Researcher: The target is a phytocyanin domain-containing protein from Acer: MGLKFNKLAFVLVALALLETSTAWTEHVVGDSLGWVVPPGGATPYSYSTWAANYTFNVTDVLVFNFPSGRHDVAEVTKAAFDACNTTSPISRETNSPVNINLNSAGDHYYICTFNNHCARGQKLAINVTSVQSSQFRHQHCL

The starting nanobody, numbered sequentially along its chain, is: DVQLQESGGGLVQAGGSLRLSCAASGSILSLYSIGWWRQAPGKEREFVARIINRVDIKLADSVKGRFTISIDSAENTLALQMNRLKPEDTAVYYCFAALEAAYWGQGTQVTVSS

Computed backbone of the complex, before any changes:
């Protein structure tokens, strides 16, 4: 009698686990602050502190919210990121909201190319971890 | 640069209400984002409420149903109505504004006694 009730509970738990195991995560950069030149002063904001609160996986999405015409999102090399060099980005997106798919593992670097925004702290570095390939292979066996 | 000045903080008993106001040096309606953050002693500054593009309101879960954020365009001020205050609402409250850069105000102390 108890085993019959447990079968329904197992099915519901399995469906919930499937839903949680199949999704990518959207990461809203800066949360409610958004993508801006961050405030300085006694309690400065940093996107590196924001990034430390999350794990970034391949297939996840970064979402950048900002006022149109005031900012952009440029993926850059580490050297350009460190120097805030805006001249040769890997890619550049200008239309807010900007959605960036995380398609490869490793370090990824983003800046705003407007004015001195990068030098004023509008820059983000993340490390993207790979999706476990064995889980992908089992999922593709459908 | 945007200059921000908070007012309306004070001491209030739990269950009471306060209304905070923030005056900005330029037109509030020209800003992308305006809102409130707070900082309790020994804690990091945390989000409370904001308005984006004059219409898109978000509140922190901890204050939903108790706090209301609004713009008074005639007075060029941002307001935070705080009802059913709890001791854990005790903090310095900072006005926040953003367009190109983000700015904090000077802060106003809110103390909620049990």
């Amino acid at each position: 009698m108890g085993l019959k009730f447990n079968k329904l509970a197992f099915v519901l738990v399995a469906l919930a686990l499937l839903e949680t195991s199949t999704a990518w995560t959207e990461h809203v950069v800066g949360d409610s602050l958004g993508w801006v030149v961050p405030p300085g002063g006694a309690t400065p904001y940093s996107y590196s502190t924001w990034a430390a609160n999350y794990t970034f996986n391949v297939t996840d999405v970064l979402v950048f919210n900002f006022p149109s015409g005031r900012h952009d999102v440029a993926e850059v090399t580490k050297a350009a990121f460190d120097a805030c060099n805006t001249t040769s980005p890997i890619s550049r997106e200008t239309n807010s909201p900007v959605n960036i798919n995380l398609n490869s593992a490793g370090d990824h670097y983003y800046i705003c190319t407007f004015n001195n925004h990068c030098a004023r702290g509008q820059k983000l570095a993340i490390n993207v971890t790979s999706v476990q390939s064995s889980q992908f292979r089992h999922q593709h066996c459908l | 640069d945007v200059q921000l000045q908070e007012s309306g903080g004070g001491l209030v008993q739990a269950g009471g209400s306060l209304r905070l106001s923030c005056a900005a040096s330029g037109s509030i309606l020209s800003l992308y984002s305006i809102g409130w953050w707070r900082q309790a002693p020994g804690k990091e500054r945390e989000f409370v409420a904001r308005i984006i593009n004059r219409v898109d309101i978000k509140l922190a879960d901890s204050v939903k149903g108790r706090f209301t954020i609004s713009i008074d365009s005639a007075e060029n001020t941002l307001a935070l109505q705080m009802n059913r205050l709890k001791p854990e609402d005790t903090a310095v409250y900072y006005c926040f504004a953003a367009l190109e850069a983000a700015y904090w105000g000077q802060g106003t102390q809110v103390t909620v006694s049990s």

Modeller: All structures and changes in binding described here are predictions, not measurements.

Researcher: What does Ala98→Leu/Glu100→Ile/Tyr103→Phe do in the nanobody's CDR3 loop?

Modeller: Glu100 makes backbone hydrogen bonds with target Val37 and His71, while Ala98 and Tyr103 only graze the target. Predicted binding is greatly reduced, with no reliable pose. Isoleucine's branching may hinder those backbone bonds.

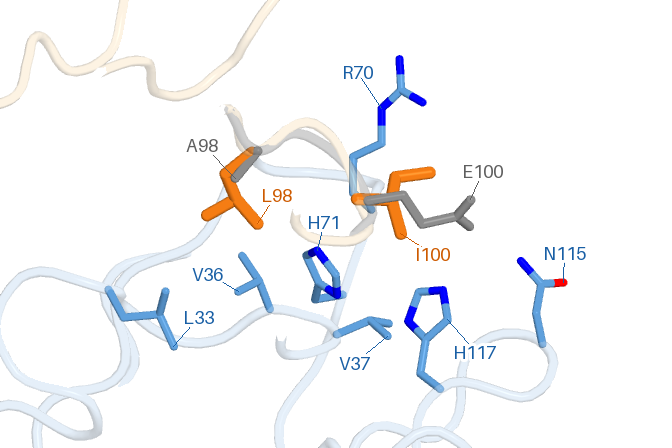
Glu100→Ile/Ala98→Leu near target Val36, Val37 and His71, with old side chains gray, new ones orange and target residues blue. Throughout, dashed lines are the polar contacts of just the one model drawn; only those that persist from model to model count as bonds in the text.

Researcher: And Tyr32→Trp/Glu100→Lys/Ala101→Glu?

Modeller: Tyr32, in CDR1, rests on target Phe66 and Pro67, and Ala101 on target Val37. The calculation strongly disfavors this variant and cannot place it confidently. Lysine's positive charge may be unwelcome near target Arg70.

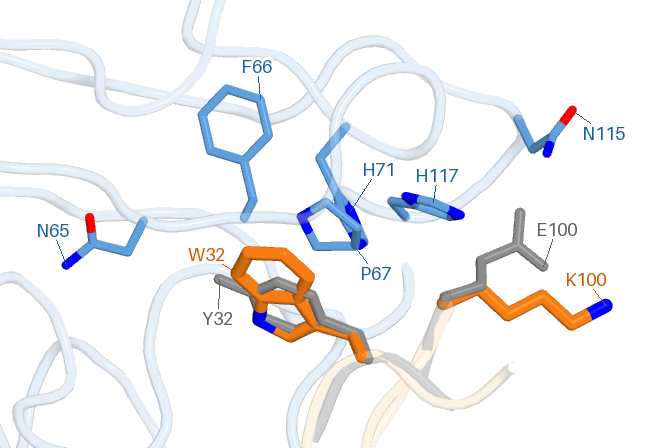
Glu100→Lys/Tyr32→Trp with target Phe66, Pro67 and His71.

Researcher: What about Ile52→Arg/Glu100→Asp?

Modeller: Ile52, in CDR2, has no lasting contact, and Glu100 bonds through its backbone. Predicted binding is greatly improved, and this becomes the template for subsequent trials. Asp100 keeps the backbone bonds and adds a salt bridge to target Arg70, perhaps because the shorter side chain positions its charge better. Arg52 and Tyr32 gain hydrogen bonds to the backbones of target Ser32 and Phe66, respectively. Neither replacement can take sole credit.

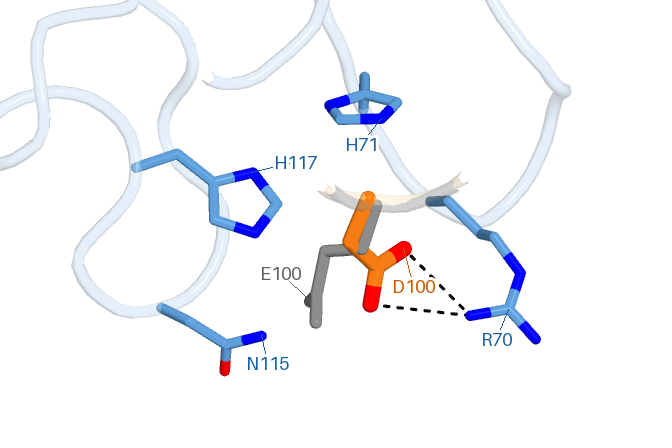
Glu100→Asp beside target Arg70 and His71.

Researcher: How does Leu99→Tyr/Ala102→Trp compare with that template?

Modeller: Leu99 lies against target Pro67 and Arg70. Ala102 touches target Pro39 and pairs its backbone with target Val37. The variant is far less likely to bind, by the model, and its pose is uncertain. Tryptophan may be too large where the backbones meet.

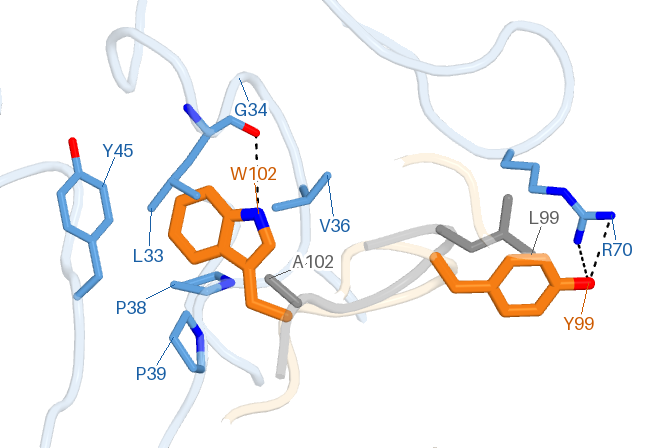
Ala102→Trp/Leu99→Tyr near target Pro38, Pro39 and Arg70.

Researcher: What happens with Tyr32→Phe/Leu99→Tyr/Tyr103→Phe?

Modeller: Tyr32 bonds to target Phe66, Leu99 meets target Pro67 and Arg70, and Tyr103 brushes target Pro39 and Arg120. This is expected to be a weaker binder. Phe32, lacking a hydroxyl, loses the hydrogen bond but adds packing against target Asn65. Tyr99 keeps leucine's contacts, and Phe103 brushes only target Pro39. These small differences do not clearly explain the decline.

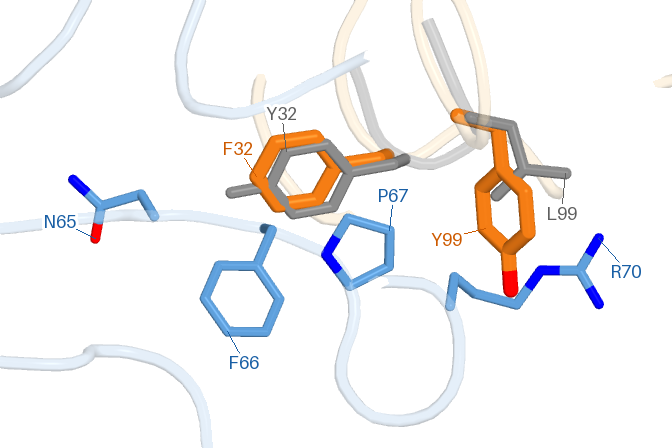
Leu99→Tyr/Tyr32→Phe with target Asn65, Phe66, Pro67 and Arg70.

Researcher: And Tyr32→Met/Leu99→Phe/Ala101→Asp?

Modeller: Tyr32 and Leu99 share target Pro67, and Ala101 covers target Val37. The set is heavily disfavored by the calculation, leaving no trustworthy complex. Placing charged aspartate against nonpolar valine is one plausible cost.

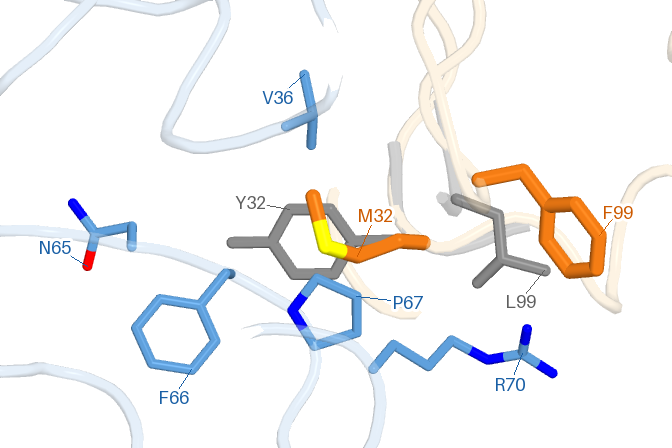
Tyr32→Met/Leu99→Phe around target Phe66, Pro67 and Arg70.

Researcher: What does Phe96→Arg/Asp100→Gln do?

Modeller: Phe96, in CDR3, lightly touches target Ser32, and Asp100 pairs with target Arg70. Predicted binding falls sharply, and no clear pose emerges. Neutral glutamine cannot form the salt bridge, and arginine may suit the nonpolar surface around target Leu33 poorly.

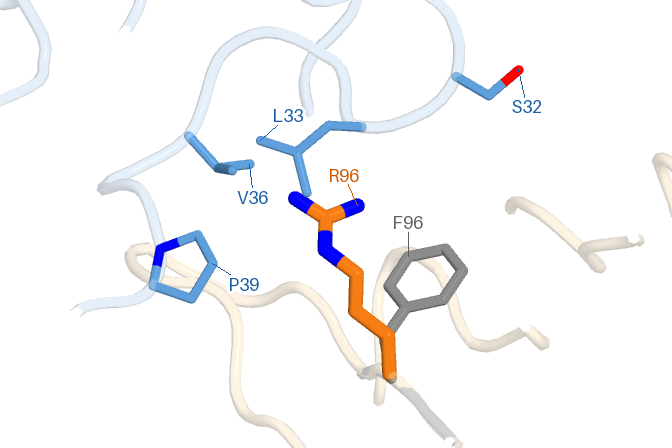
Phe96→Arg near target Ser32, Leu33 and Pro39.

Researcher: How about Tyr32→Arg/Arg52→Lys/Ala101→Ser?

Modeller: Tyr32 and Arg52 hydrogen-bond to the target's backbone, while Ala101 meets target Val37. By the model, binding is much less likely, with the placement unresolved. More polar side chains at binder positions 32 and 101 may weaken hydrophobic packing.

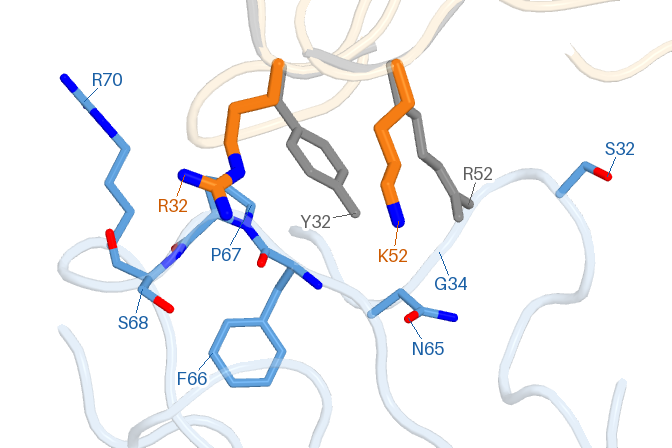
Tyr32→Arg/Arg52→Lys with target Ser32, Phe66 and Pro67.

Researcher: And Tyr32→Phe/Arg52→Ile/Val55→Arg?

Modeller: Tyr32 bonds to target Phe66 and Arg52 to target Ser32, whereas Val55, in CDR2, has no consistent partner. A much weaker binder is expected. Phe32 still packs, but neither Ile52 nor Arg55 holds a contact. Losing both hydrogen bonds with no new packing in return may contribute.

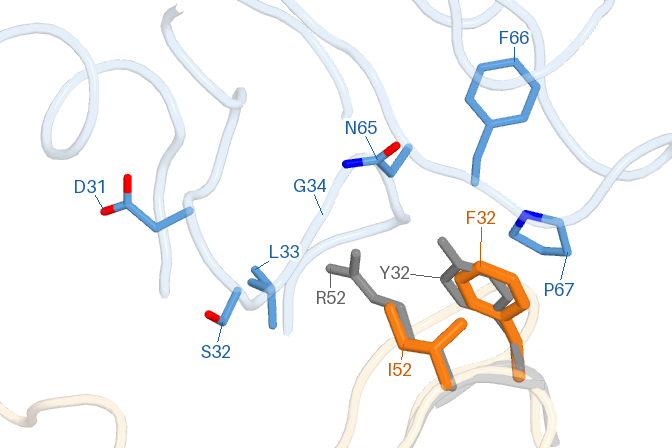
Tyr32→Phe/Arg52→Ile beside target Ser32, Phe66 and Pro67.

Researcher: What comes of Leu99→Tyr/Asp100→Glu/Ala101→Pro?

Modeller: This stretch of CDR3 contacts target Val37, Pro67, Arg70 and His71. The calculation strongly disfavors the variant and gives no dependable pose. Proline may distort the loop, and glutamate showed no salt bridge in the starting design.

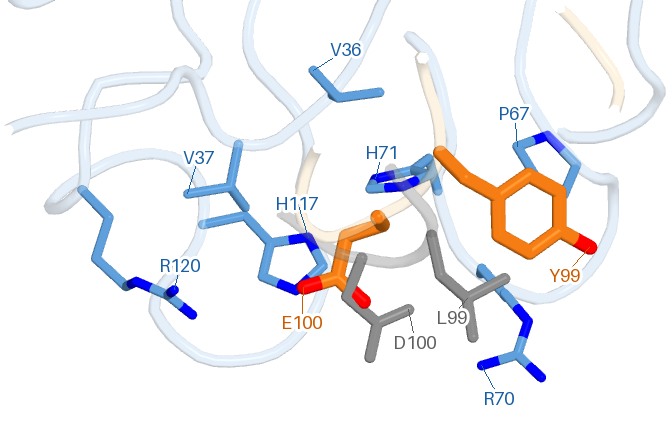
Asp100→Glu/Leu99→Tyr near target Val37, Arg70 and His71.

Researcher: And Tyr32→Leu/Asp100→Tyr?

Modeller: Tyr32 sits against target Phe66 and Pro67, and Asp100 engages target Arg70. Predicted binding is much reduced. The new contacts are uncertain, but removing the acid's charge is a likely contributor.

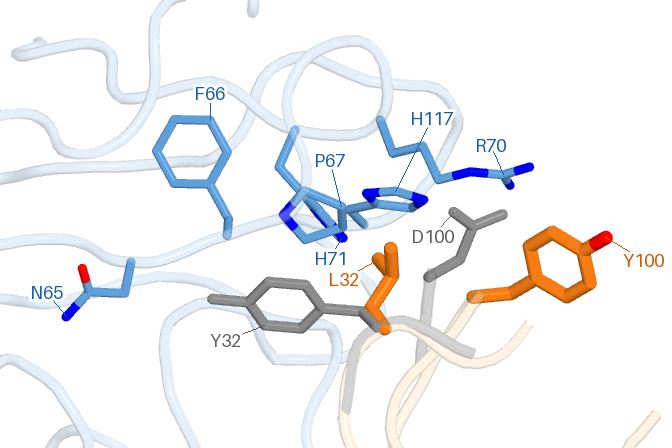
Asp100→Tyr/Tyr32→Leu with target Phe66, Pro67 and Arg70.

Researcher: What about Leu99→Tyr/Asp100→Met?

Modeller: Both old residues contact target Arg70 and His71. The model makes this variant far less likely to bind and finds no convincing arrangement. Tyr99 allowed a pose in an earlier trial, which casts suspicion on uncharged methionine without isolating it.

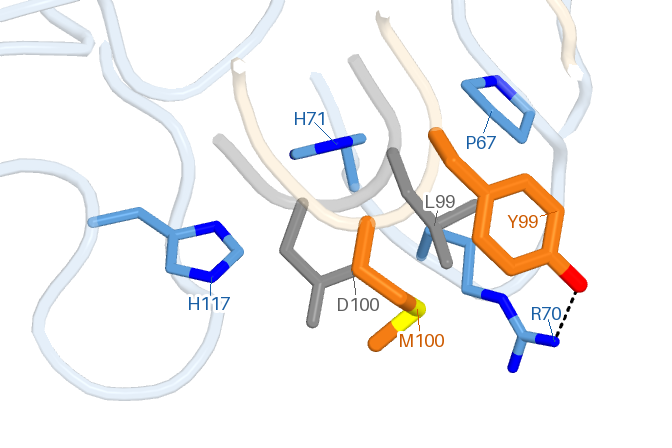
Asp100→Met/Leu99→Tyr beside target Pro67, Arg70 and His71.

Researcher: How does Tyr32→Val/Asp100→Arg fare?

Modeller: Tyr32 covers target Phe66 and Pro67, and Asp100 supplies the salt bridge. The pair is strongly disfavored by the calculation, without a reliable pose. Arginine could repel target Arg70, and valine may be too short to replace a ring.

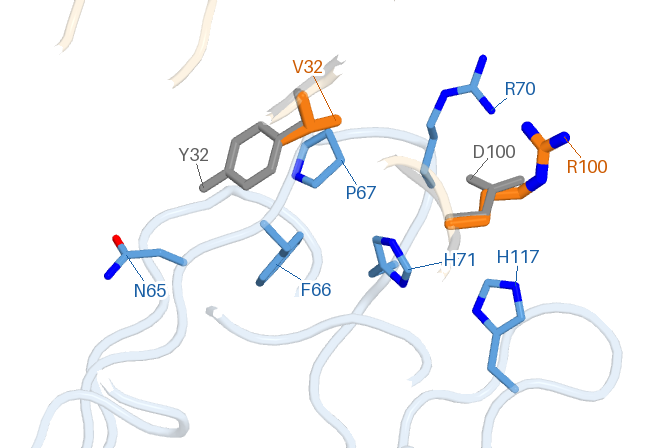
Asp100→Arg/Tyr32→Val near target Phe66, Pro67 and Arg70.

Researcher: And Ala98→Val/Ala101→Val?

Modeller: Ala98 just reaches target Val36, and Ala101 rests on target Val37. Predicted binding drops steeply. Both valines pack against those partners, and Asp100 adds packing with target Arg70. However, binder Trp37 loses contact with target Leu33, and Leu99 loses its backbone bond to target His71. The extra bulk may shift the nanobody, trading local contacts for losses elsewhere.

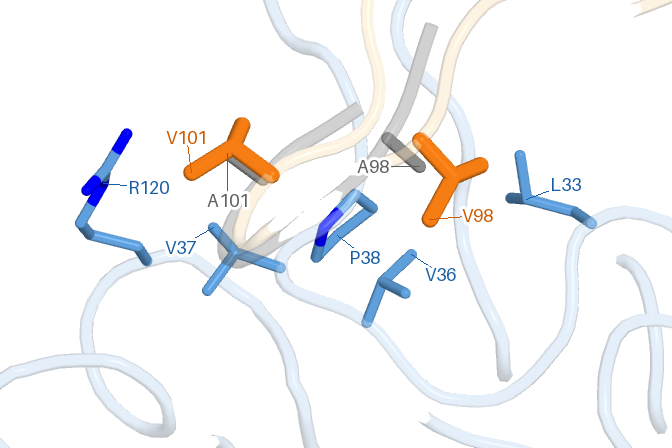
Ala101→Val/Ala98→Val with target Leu33, Val36 and Val37.

Researcher: What does Tyr32→Ile/Asp100→Ser/Ala102→Pro do?

Modeller: Tyr32 contacts target Phe66 and Pro67, while Asp100 and Ala102 both bond to the backbone of target Val37. This is expected to bind far more weakly, and its position is unclear. Proline lacks a backbone amide hydrogen and serine lacks a charge, so both backbone pairing and the salt bridge could suffer.

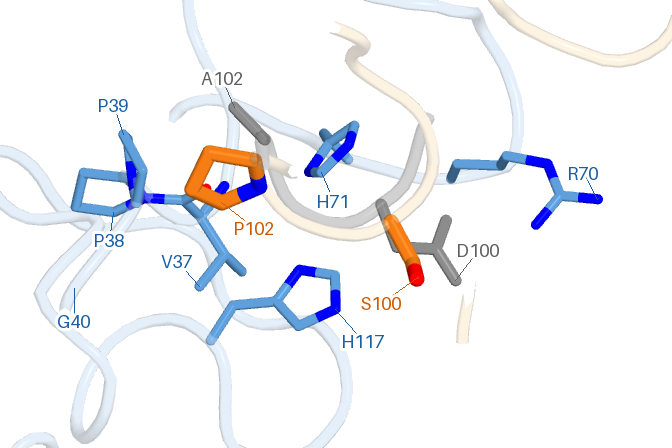
Ala102→Pro/Asp100→Ser near target Val37, Pro39 and Arg70.

Researcher: How about Lys58→Asp/Ala98→Phe?

Modeller: Lys58, in CDR2, skims target Ser32, as Ala98 does target Val36. Binding becomes much less likely, by the model, with no credible pose. Phenylalanine may crowd the loop, though the charge reversal could also matter.

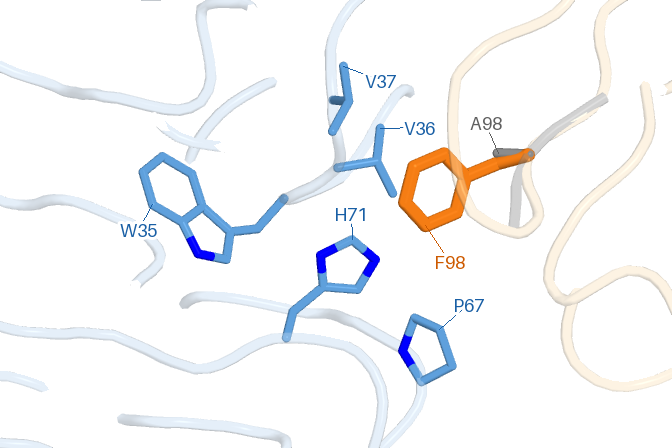
Ala98→Phe beside target Trp35, Val36 and Val37.

Researcher: And Tyr32→Phe/Ser33→Ile/Ala102→Gly?

Modeller: Tyr32 bonds to target Phe66, its CDR1 neighbor Ser33 has no stable contact, and Ala102 meets target Val37 and Pro39. Predicted binding is improved, and this becomes the template.

Ile33 packs against target Leu33, and Phe32 against target Asn65, Phe66 and Pro67. Gly102 keeps the backbone bond but gives up target Pro39. Binder Phe96, Ala98 and Trp104 gain packing with target Pro39, Val36 and Leu33, respectively. Broader nonpolar contact plausibly outweighs the hydrogen bonds lost at binder positions 32 and 52, though no replacement is tested alone.

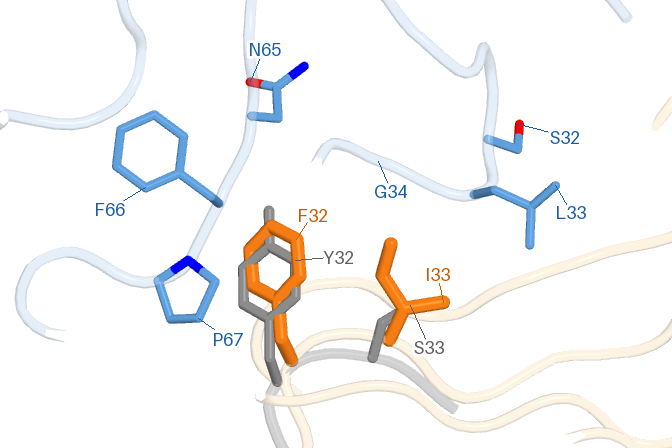
Tyr32→Phe/Ser33→Ile with target Leu33, Asn65, Phe66 and Pro67.

Researcher: Which design is best overall?

Modeller: The one carrying Tyr32→Phe/Ser33→Ile/Ile52→Arg/Glu100→Asp/Ala102→Gly, which has a confidently modelled interface and is expected to bind much more strongly than the start: DVQLQESGGGLVQAGGSLRLSCAASGSILSLFIIGWWRQAPGKEREFVARIRNRVDIKLADSVKGRFTISIDSAENTLALQMNRLKPEDTAVYYCFAALDAGYWGQGTQVTVSS

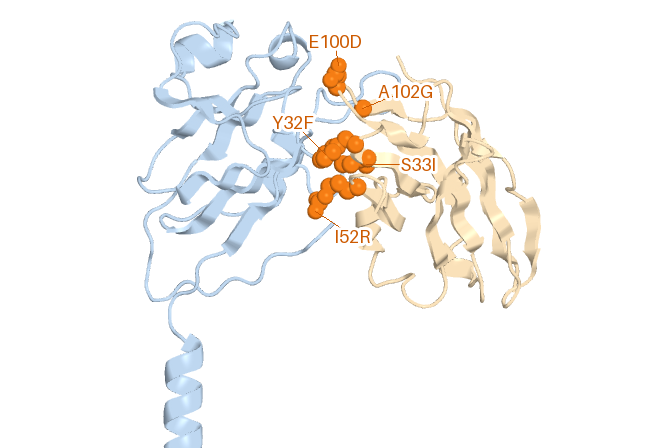
The final complex, with the target pale blue, the binder pale orange and side chains that differ from the start as orange spheres.

Researcher: What does this target want from a binder?

Modeller: The predictions favor a CDR3 whose backbone bonds to target Val37 from binder positions 100 and 102, with Asp100 pairing with target Arg70 and Leu99 against target Pro67 and Arg70. Small residues suit the neighboring binder positions: alanine at 98 and 101, and glycine or alanine at 102.

They also favor nonpolar packing around that loop, with phenylalanine or tyrosine at binder position 32 over target Phe66 and Pro67, and binder Ile33, Trp37, Phe96 and Trp104 around target Leu33. Framework Arg45 and Phe47 contact target Thr43 and Ser32, but are never varied.

The calculation disfavors combinations that remove Asp100, enlarge those small residues, or put proline at binder position 101 or 102. Since every trial combines replacements, each of these preferences remains an inference.